# Mutating a minibinder against cortexillin I

The target is a Sphingomonadales protein annotated as cortexillin I, coiled coil, and the sequence may be just one domain of it. Its binding site is mostly helical, with both hydrophobic and charged side chains.

Target sequence: MALTVTAINAAKPRDKAYKLADSLGLYLLVAPSGGRLWRMNYRFLGRQKTLSFGNYPDVSLAKAREKRSEAREALADGRDPTEVRKEKIREQRAKAEETFQAIADEWFGRLELEGRAPKTLQKMRWLLDLAYPLIGNRPIADLTASELLEVLRKVEMRGRYETANRLRSTFGTIFRY

Starting design, a minibinder of 67 residues: MSEAERRRRRYWASFSPESRETLELLVPILDAAAARSPPGGPRYVKLQQTLDELFALLERRERRRRR

Predicted starting complex, target first:
């Protein structure tokens, strides 16, 4: 029998935890403390397993049913819904940890091992040192064109300053002669 | 080399030397990041879109400078 919001809201804590069943393995566990926890029982490769979907009312009945549907789709595809969720969390954490600096340092290290010319490596290091304060800690997938343009502007300003200094030095050399 | 990369290299020639040096650094780093994802995946597409947007902004900036 399908669960209703009215039934959930009427449910009171008891001396022992009890379940309010919905369908297809979804139920709300009512704890003696009054906590109300969404869970889903399922079987995978002959083993009994349980997923938790969070607390009512933060997770609504409709949202809990959505999470059940996703888990059952994974089961229909022959995948363990628990492992699918773990993979998603690891992927999200990996994306957050892959910063511009981490990727750039790895890339630069490969060029050093390949034996690129010392002057080329020195110039690349100089450019990276200008970029890192602006974008180094940003997850690389989150970088925007505006952030990259800001790096370009910074390098252009520093390059113009260095060109001007070289012209002053050249002027001084010619003048002494 | 892809057609998009060839197009970007032609626009490179119209940029200041400092901008070219920076792009010669940034583009391979972003390409390396994209290569860590399957072609056509969300991260790959996102990084390619960011590069396309950057070059569009640079083209507009270069047009304004010539005026």
């Amino acid at each position: 029998m399908a669960l209703t919001v009215t039934a959930i809201n009427a449910a009171k804590p008891r001396d022992k935890a009890y379940k309010l069943a919905d369908s297809l393995g979804l139920y709300l566990l009512v704890a003696p403390s009054g906590g109300r926890l969404w869970r889903m029982n399922y079987r995978f490769l002959g083993r009994q397993k349980t997923l938790s979907f969070g607390n009512y009312p933060d997770v609504s009945l409709a949202k809990a049913r959505e999470k059940r549907s996703e888990a059952r789709e994974a089961l229909a595809d022959g995948r363990d819904p628990t492992e699918v969720r773990k993979e998603k969390i690891r992927e999200q954490r990996a994306k957050a940890e892959e910063t511009f600096q981490a990727i750039a340092d790895e890339w630069f290290g490969r060029l050093e091992l390949e034996g690129r010319a010392p002057k080329t490596l020195q110039k690349m290091r100089w450019l990276l040192d200008l970029a890192y304060p602006l974008i180094g800690n940003r997850p690389i997938a989150d970088l925007t064109a505006s952030e990259l343009l800001e790096v370009l502007r910074k390098v252009e300003m520093r390059g113009r300053y260095e060109t001007a200094n070289r012209l002053r030095s050249t002027f001084g050399t010619i003048f002494r002669y | 080399m892809s057609e998009a990369e060839r197009r970007r290299r032609r626009y490179w020639a119209s940029f200041s030397p400092e901008s070219r040096e920076t792009l010669e650094l940034l583009v391979p780093i972003l390409d390396a990041a994209a290569a860590r994802s399957p072609p056509g995946g969300p991260r790959y597409v996102k990084l390619q879109q960011t590069l396309d947007e950057l070059f569009a902004l640079l083209e507009r900036r270069e047009r304004r400078r010539r005026r």

The binder's second helix lies along target residues Phe100, Trp107, Ile140 and Leu152, while its third meets the stretch from Ala141 to Glu156. All structures and changes in binding here are computed, not measured.

## L26K + L30Q

Both binder leucines are in helix 2, where Leu26 rests against target Phe100 and Leu30 against Ile140. What follows from replacing them is a large predicted impairment of binding.

No reliable pose emerges, so the new contacts are unknown. Probably a charge and a polar amide are too costly to bury against this hydrophobic surface. The starting design remains the best design so far.

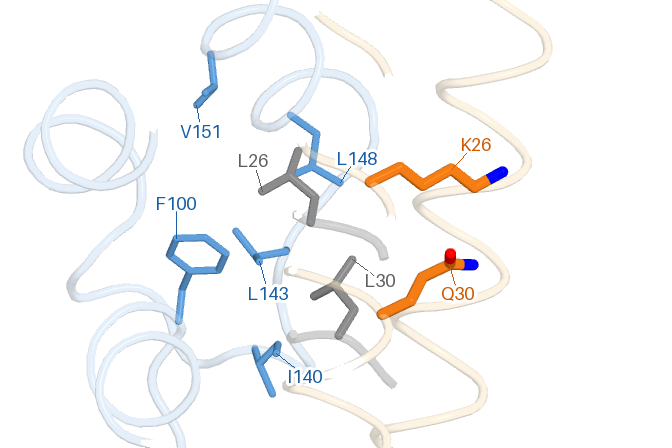
L26K + L30Q near target Phe100, Ile140 and Leu148, with old side chains gray, new ones orange and target residues blue. Here and below, any dashes link polar atoms that lie close in one sampled model; the discussion ignores those that don't recur across predictions.

## L26R + R65Y

This candidate replaces binder Leu26, next to target Phe100, and helix 3's Arg65, which forms a salt bridge with target Glu156. The predicted effect on binding is a large reduction.

Again the binder cannot be placed with confidence. Both candidates put a positive charge at position 26, suggesting that it needs a nonpolar side chain, although neither tests this alone.

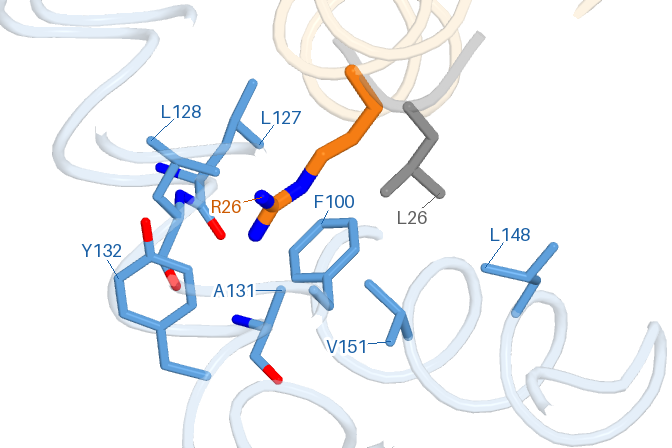
L26R laid onto the earlier design's pose, near target Phe100, Leu128 and Leu148.

## S19V + I29W

In helix 2, binder Ser19 hydrogen-bonds to target Glu156, and Ile29 nestles among target Phe100, Ala104 and Trp107. With both mutated, the computed outcome is a steep decline in binding.

Val19 only grazes Leu152 and Glu156. Trp29 keeps its neighbors and adds Ile103, but the pose shifts: binder Leu25 leaves target Leu127 and Leu128, and binder Pro28 leaves Trp107. The bulky indole may be levering the helix away, and the lost hydrogen bond may add to the cost.

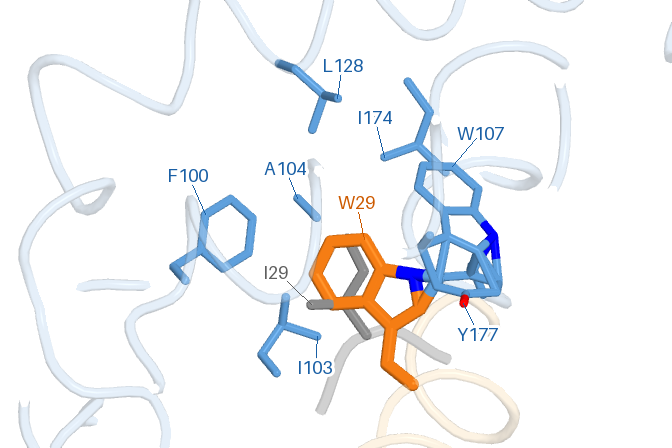
I29W among target Phe100, Ile103, Ala104 and Trp107.

## A33K + L57R

Binder Ala33, in helix 2, touches target Ile103 and Ile140, while Leu57, in helix 3, touches target Ala145 and Leu149. Both become positively charged, and what follows is a large impairment of predicted binding.

Lys33 retains Ile140 and forms a salt bridge with Glu98, but loses Ile103. Arg57 keeps Leu149 and hydrogen-bonds to Ser146. New polar bonds may not repay the cost of putting a long, charged chain where a methyl group fits.

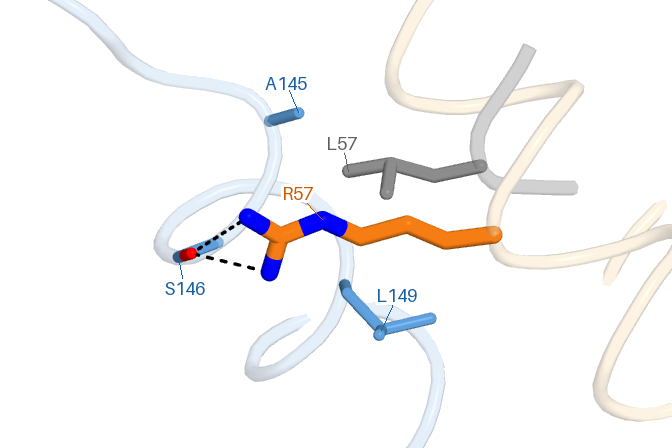
L57R beside target Ala145, Ser146 and Leu149.

## L57R + R65A

Binder Leu57, against target Ala145 and Leu149, again becomes arginine, now with alanine replacing Arg65, a partner of target Glu156. Judged against the best design so far, the predicted effect is about neutral, and neither mutation is kept.

Arg57 holds both old contacts and bonds to Ser146, Ala65 makes no lasting contact, and binder Lys46 gains a salt bridge with target Asp142. Unless the effects cancel, both mutations are tolerated, which points to A33K as the previous candidate's main problem.

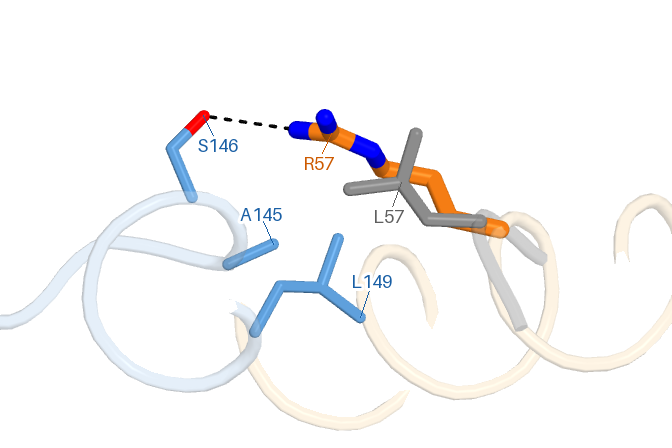
L57R with target Ala145, Ser146 and Leu149.

## E18R + R61L

Binder Glu18, in helix 2, lies against target Val155, Glu156 and Gly159. Binder Arg61, in helix 3, pairs with Glu156 but sits near the like charge of target Arg153. The modelled outcome of changing both is a decline in binding.

Arg18 keeps only Val155, and Leu61 meets target Leu149 as binder Leu58 loses it. Relief from the repulsion apparently does not make up for the lost interactions around Glu156.

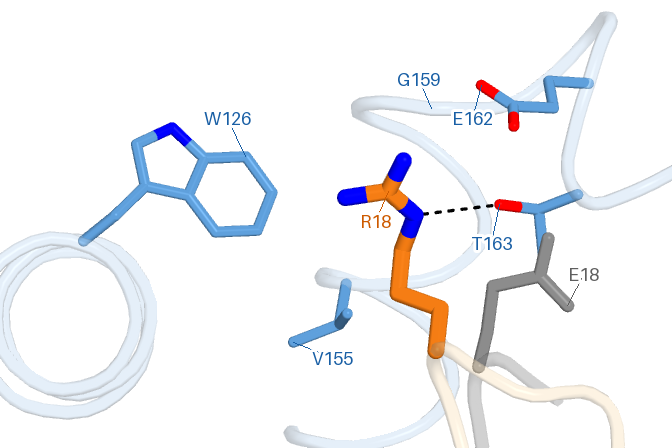
E18R near target Trp126, Val155 and Glu162, with the old binder laid onto the new pose.

## L23F + R36N

In helix 2, binder Leu23 contacts target Leu152, while Arg36 lies across target Ile103 and forms salt bridges with Glu98 and Glu106. A large predicted impairment follows their replacement.

Neither new side chain keeps a steady hold on the target. Asparagine is short and uncharged, so it cannot reproduce the salt bridges, and the rigid phenyl ring may fit poorly at position 23. Either could account for the loss.

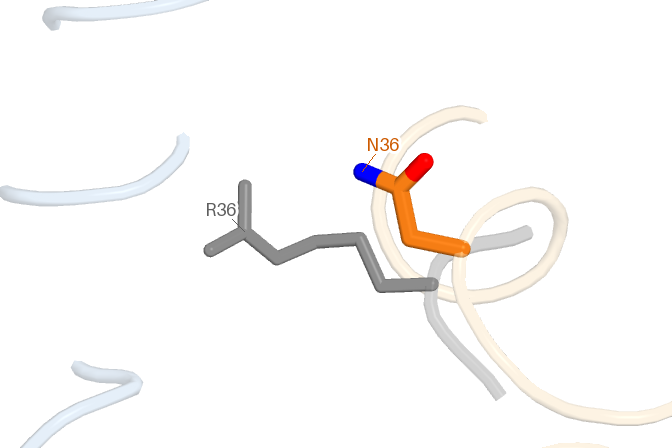
R36N with the old binder laid onto the new pose and no target residue near enough to draw.

## T50I + R61E

In helix 3, binder Thr50 touches target Thr144 and hydrogen-bonds to the backbone of Leu143, both in a loop. Binder Arg61 sits near target Arg153 and pairs with Glu156. The effect of these mutations on computed binding is a reduction.

Glu61 now pairs with Arg153, while Ile50 only brushes Leu143, Ala145 and Leu148. Losing the threonine hydroxyl is a plausible cost, as is giving up Glu156, which also happens with R61L.

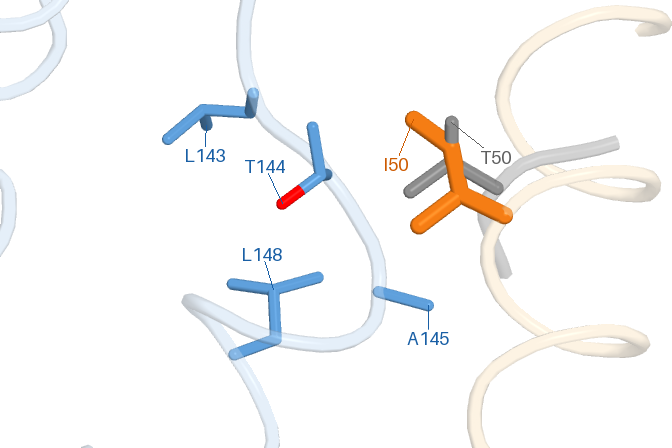
T50I beside target Leu143, Thr144, Ala145 and Leu148.

## R43F + R65Y

Aromatic residues replace two arginines of binder helix 3: Arg43, paired with target Glu98, and Arg65, paired with Glu156. The predicted outcome is a sharp decline in binding.

Phe43 settles against target Ala141, and Tyr65 finds no stable partner. Since R65A appears tolerated, the lost salt bridge at position 43 is the likelier cause, though tyrosine could carry its own penalty.

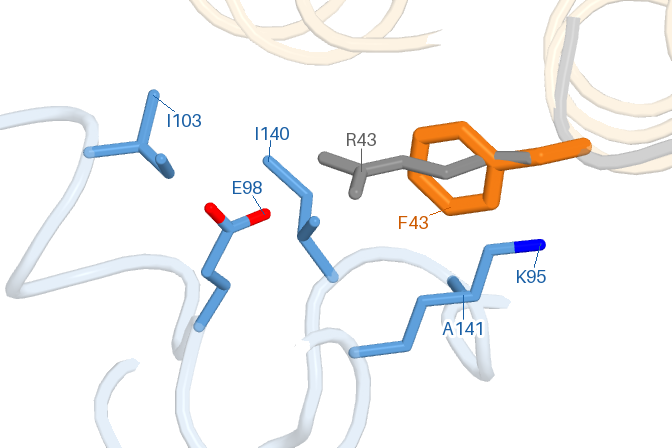
R43F near target Lys95, Glu98 and Ala141.

## T22I + L25V

In helix 2, binder Thr22 touches target Leu152, and Leu25 meets target Trp107, Met124, Leu127 and Leu128. What follows from mutating both is a large predicted enhancement of binding, and this candidate becomes the best design so far.

Ile22 reaches Leu127, Val151 and Val155 as well as Leu152. Val25 gives up only Leu127, and binder Leu26 gains target Leu148. Isoleucine probably suits this nonpolar patch better than threonine does, and the smaller valine may let the helix settle, but their contributions cannot be separated.

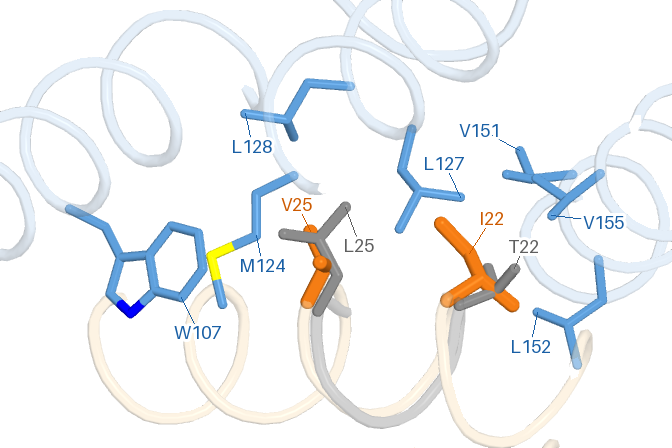
T22I + L25V among target Trp107, Met124, Leu127, Val151 and Leu152.

## I22F + T50W

The binder's new Ile22 contacts target Leu127, Val151, Leu152 and Val155, while Thr50 rests on target Thr144. Against the new best design so far, the effect of enlarging both is a large reduction in predicted binding.

Phe22 loses Leu127, and Trp50 moves onto Ala145 and Leu148. Binder Leu23 and Leu54 also part from target Leu152 and Leu149, respectively, suggesting that the rings disturb neighboring packing.

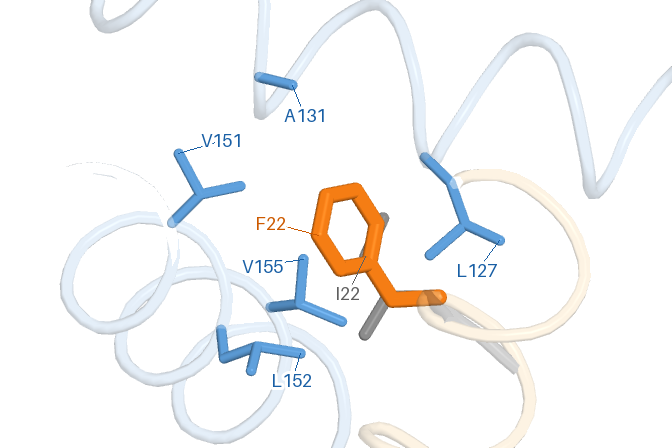
I22F near target Leu127, Val151, Leu152 and Val155.

## S19R + E24L

In helix 2, binder Ser19 hydrogen-bonds to target Glu156, and Glu24 hardly reaches target Trp107. The modelled outcome of replacing them is essentially no change, so the pair is not carried forward.

Arg19 touches Leu152 and forms a salt bridge with Glu156, but binder Arg61 loses its own bridge there, and binder Leu26 and Leu58 lose some packing. Leu24 stays peripheral. Gains and losses seem to balance.

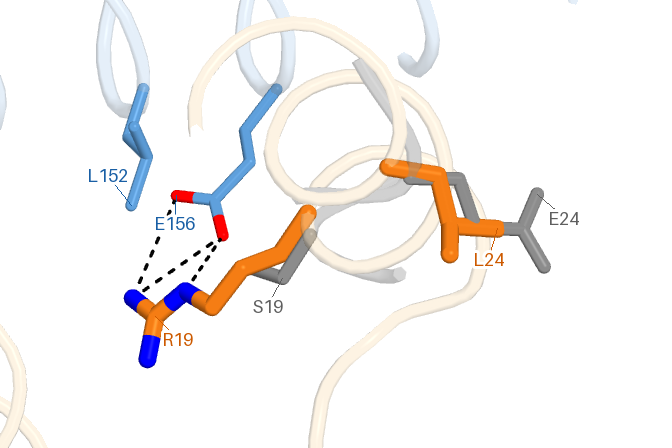
S19R + E24L with target Leu152 and Glu156.

## V25I + R36P

Binder Val25 sits against target Trp107, Met124 and Leu128, and Arg36 pairs with target Glu98 and Glu106. Changing both brings a predicted impairment of binding.

Ile25 adds Leu127, but Pro36 has no persistent contact. As with R36N, the lost salt bridges are a likely cause, and proline may also distort helix 2.

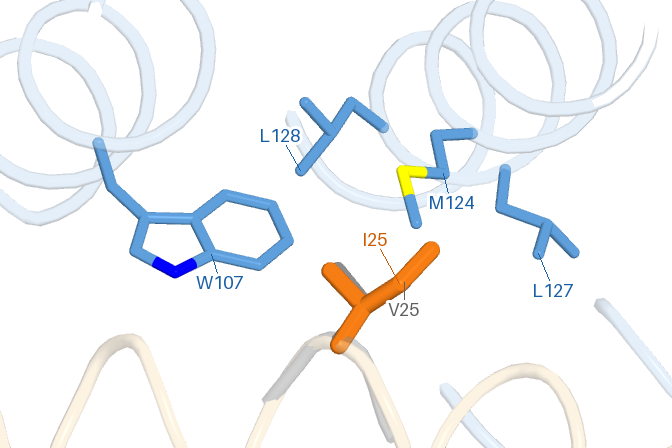
V25I among target Trp107, Met124, Leu127 and Leu128.

## L30F + A32L

In helix 2, binder Leu30 contacts target Ile140 and Leu148, while Ala32 just skims target Ile103. The predicted effect of enlarging them is an improvement, and both mutations join the best design so far.

Phe30 adds Phe100 and Leu143, and Leu32 spreads over Ile103, Glu106, Trp107 and Arg110. Elsewhere, binder Ser19 loses its hydrogen bond and Ile22 loses some contacts. Fuller coverage of nonpolar surface probably outweighs these losses, though neither mutation can be credited alone.

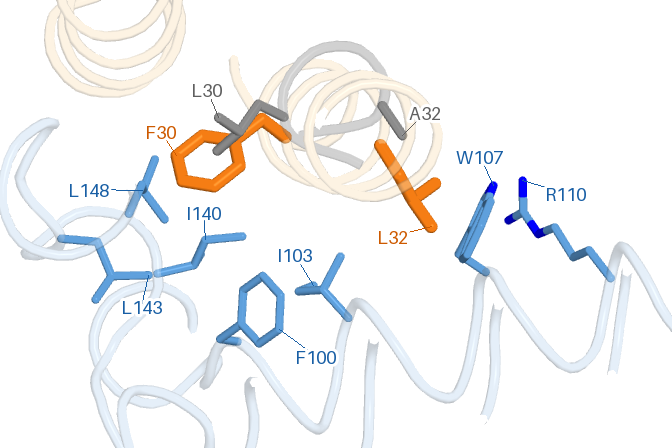
L30F + A32L among target Phe100, Ile103, Trp107, Ile140 and Leu143.

## V25Y + L32A

Binder Val25 now touches target Trp107, Met124, Leu127 and Leu128, and Leu32 covers target Ile103, Glu106, Trp107 and Arg110. With both mutated, the computed outcome is a decline in binding, and the candidate is set aside.

Tyr25 keeps the same partners, although contacts shift around binder Glu18 and Ile22. Ala32 scarcely reaches Ile103 and Arg110. This fits a useful role for Leu32, but crowding by tyrosine could also contribute.

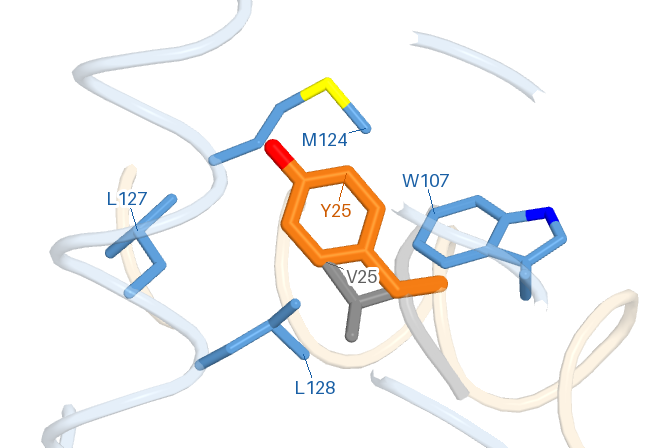
V25Y beside target Trp107, Met124, Leu127 and Leu128.

## The final design: T22I + L25V + L30F + A32L

The best design overall is predicted to bind far better than the starting design, and its interface is modelled with confidence.

Final sequence: MSEAERRRRRYWASFSPESREILEVLVPIFDLAAARSPPGGPRYVKLQQTLDELFALLERRERRRRR

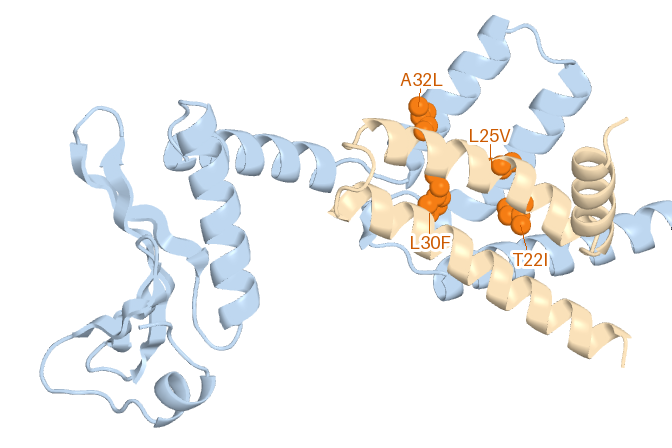
The whole final complex, with the target pale blue, the binder pale orange and the side chains changed from the start as orange spheres.

## What this target wants from a binder

The predictions favor a closely fitted hydrophobic face on binder helix 2. Ile22 meets target Val151 and Leu152, Val25 and Leu32 contact Trp107, and Leu26, Ile29 and Phe30 gather around Phe100. Position 33 appears to suit a small side chain. On helix 3, Leu47 and Leu54 extend the nonpolar face.

Around this core, they favor keeping specific polar partners: binder Arg36 and Arg43 for the acidic patch at target Glu98 and Glu106, Arg61 for Glu156, and Thr50 for the loop at Leu143. Binder positions 24 and 57 seem more permissive, and position 65 appears to accept alanine.

They disfavor candidates with charged or polar residues at 26, 30 or 33, large aromatic rings at 22, 23, 25, 29 or 50, or replacements for the arginines at 36, 43 and 61. Because the mutations come in pairs, each of these single-position preferences remains an inference.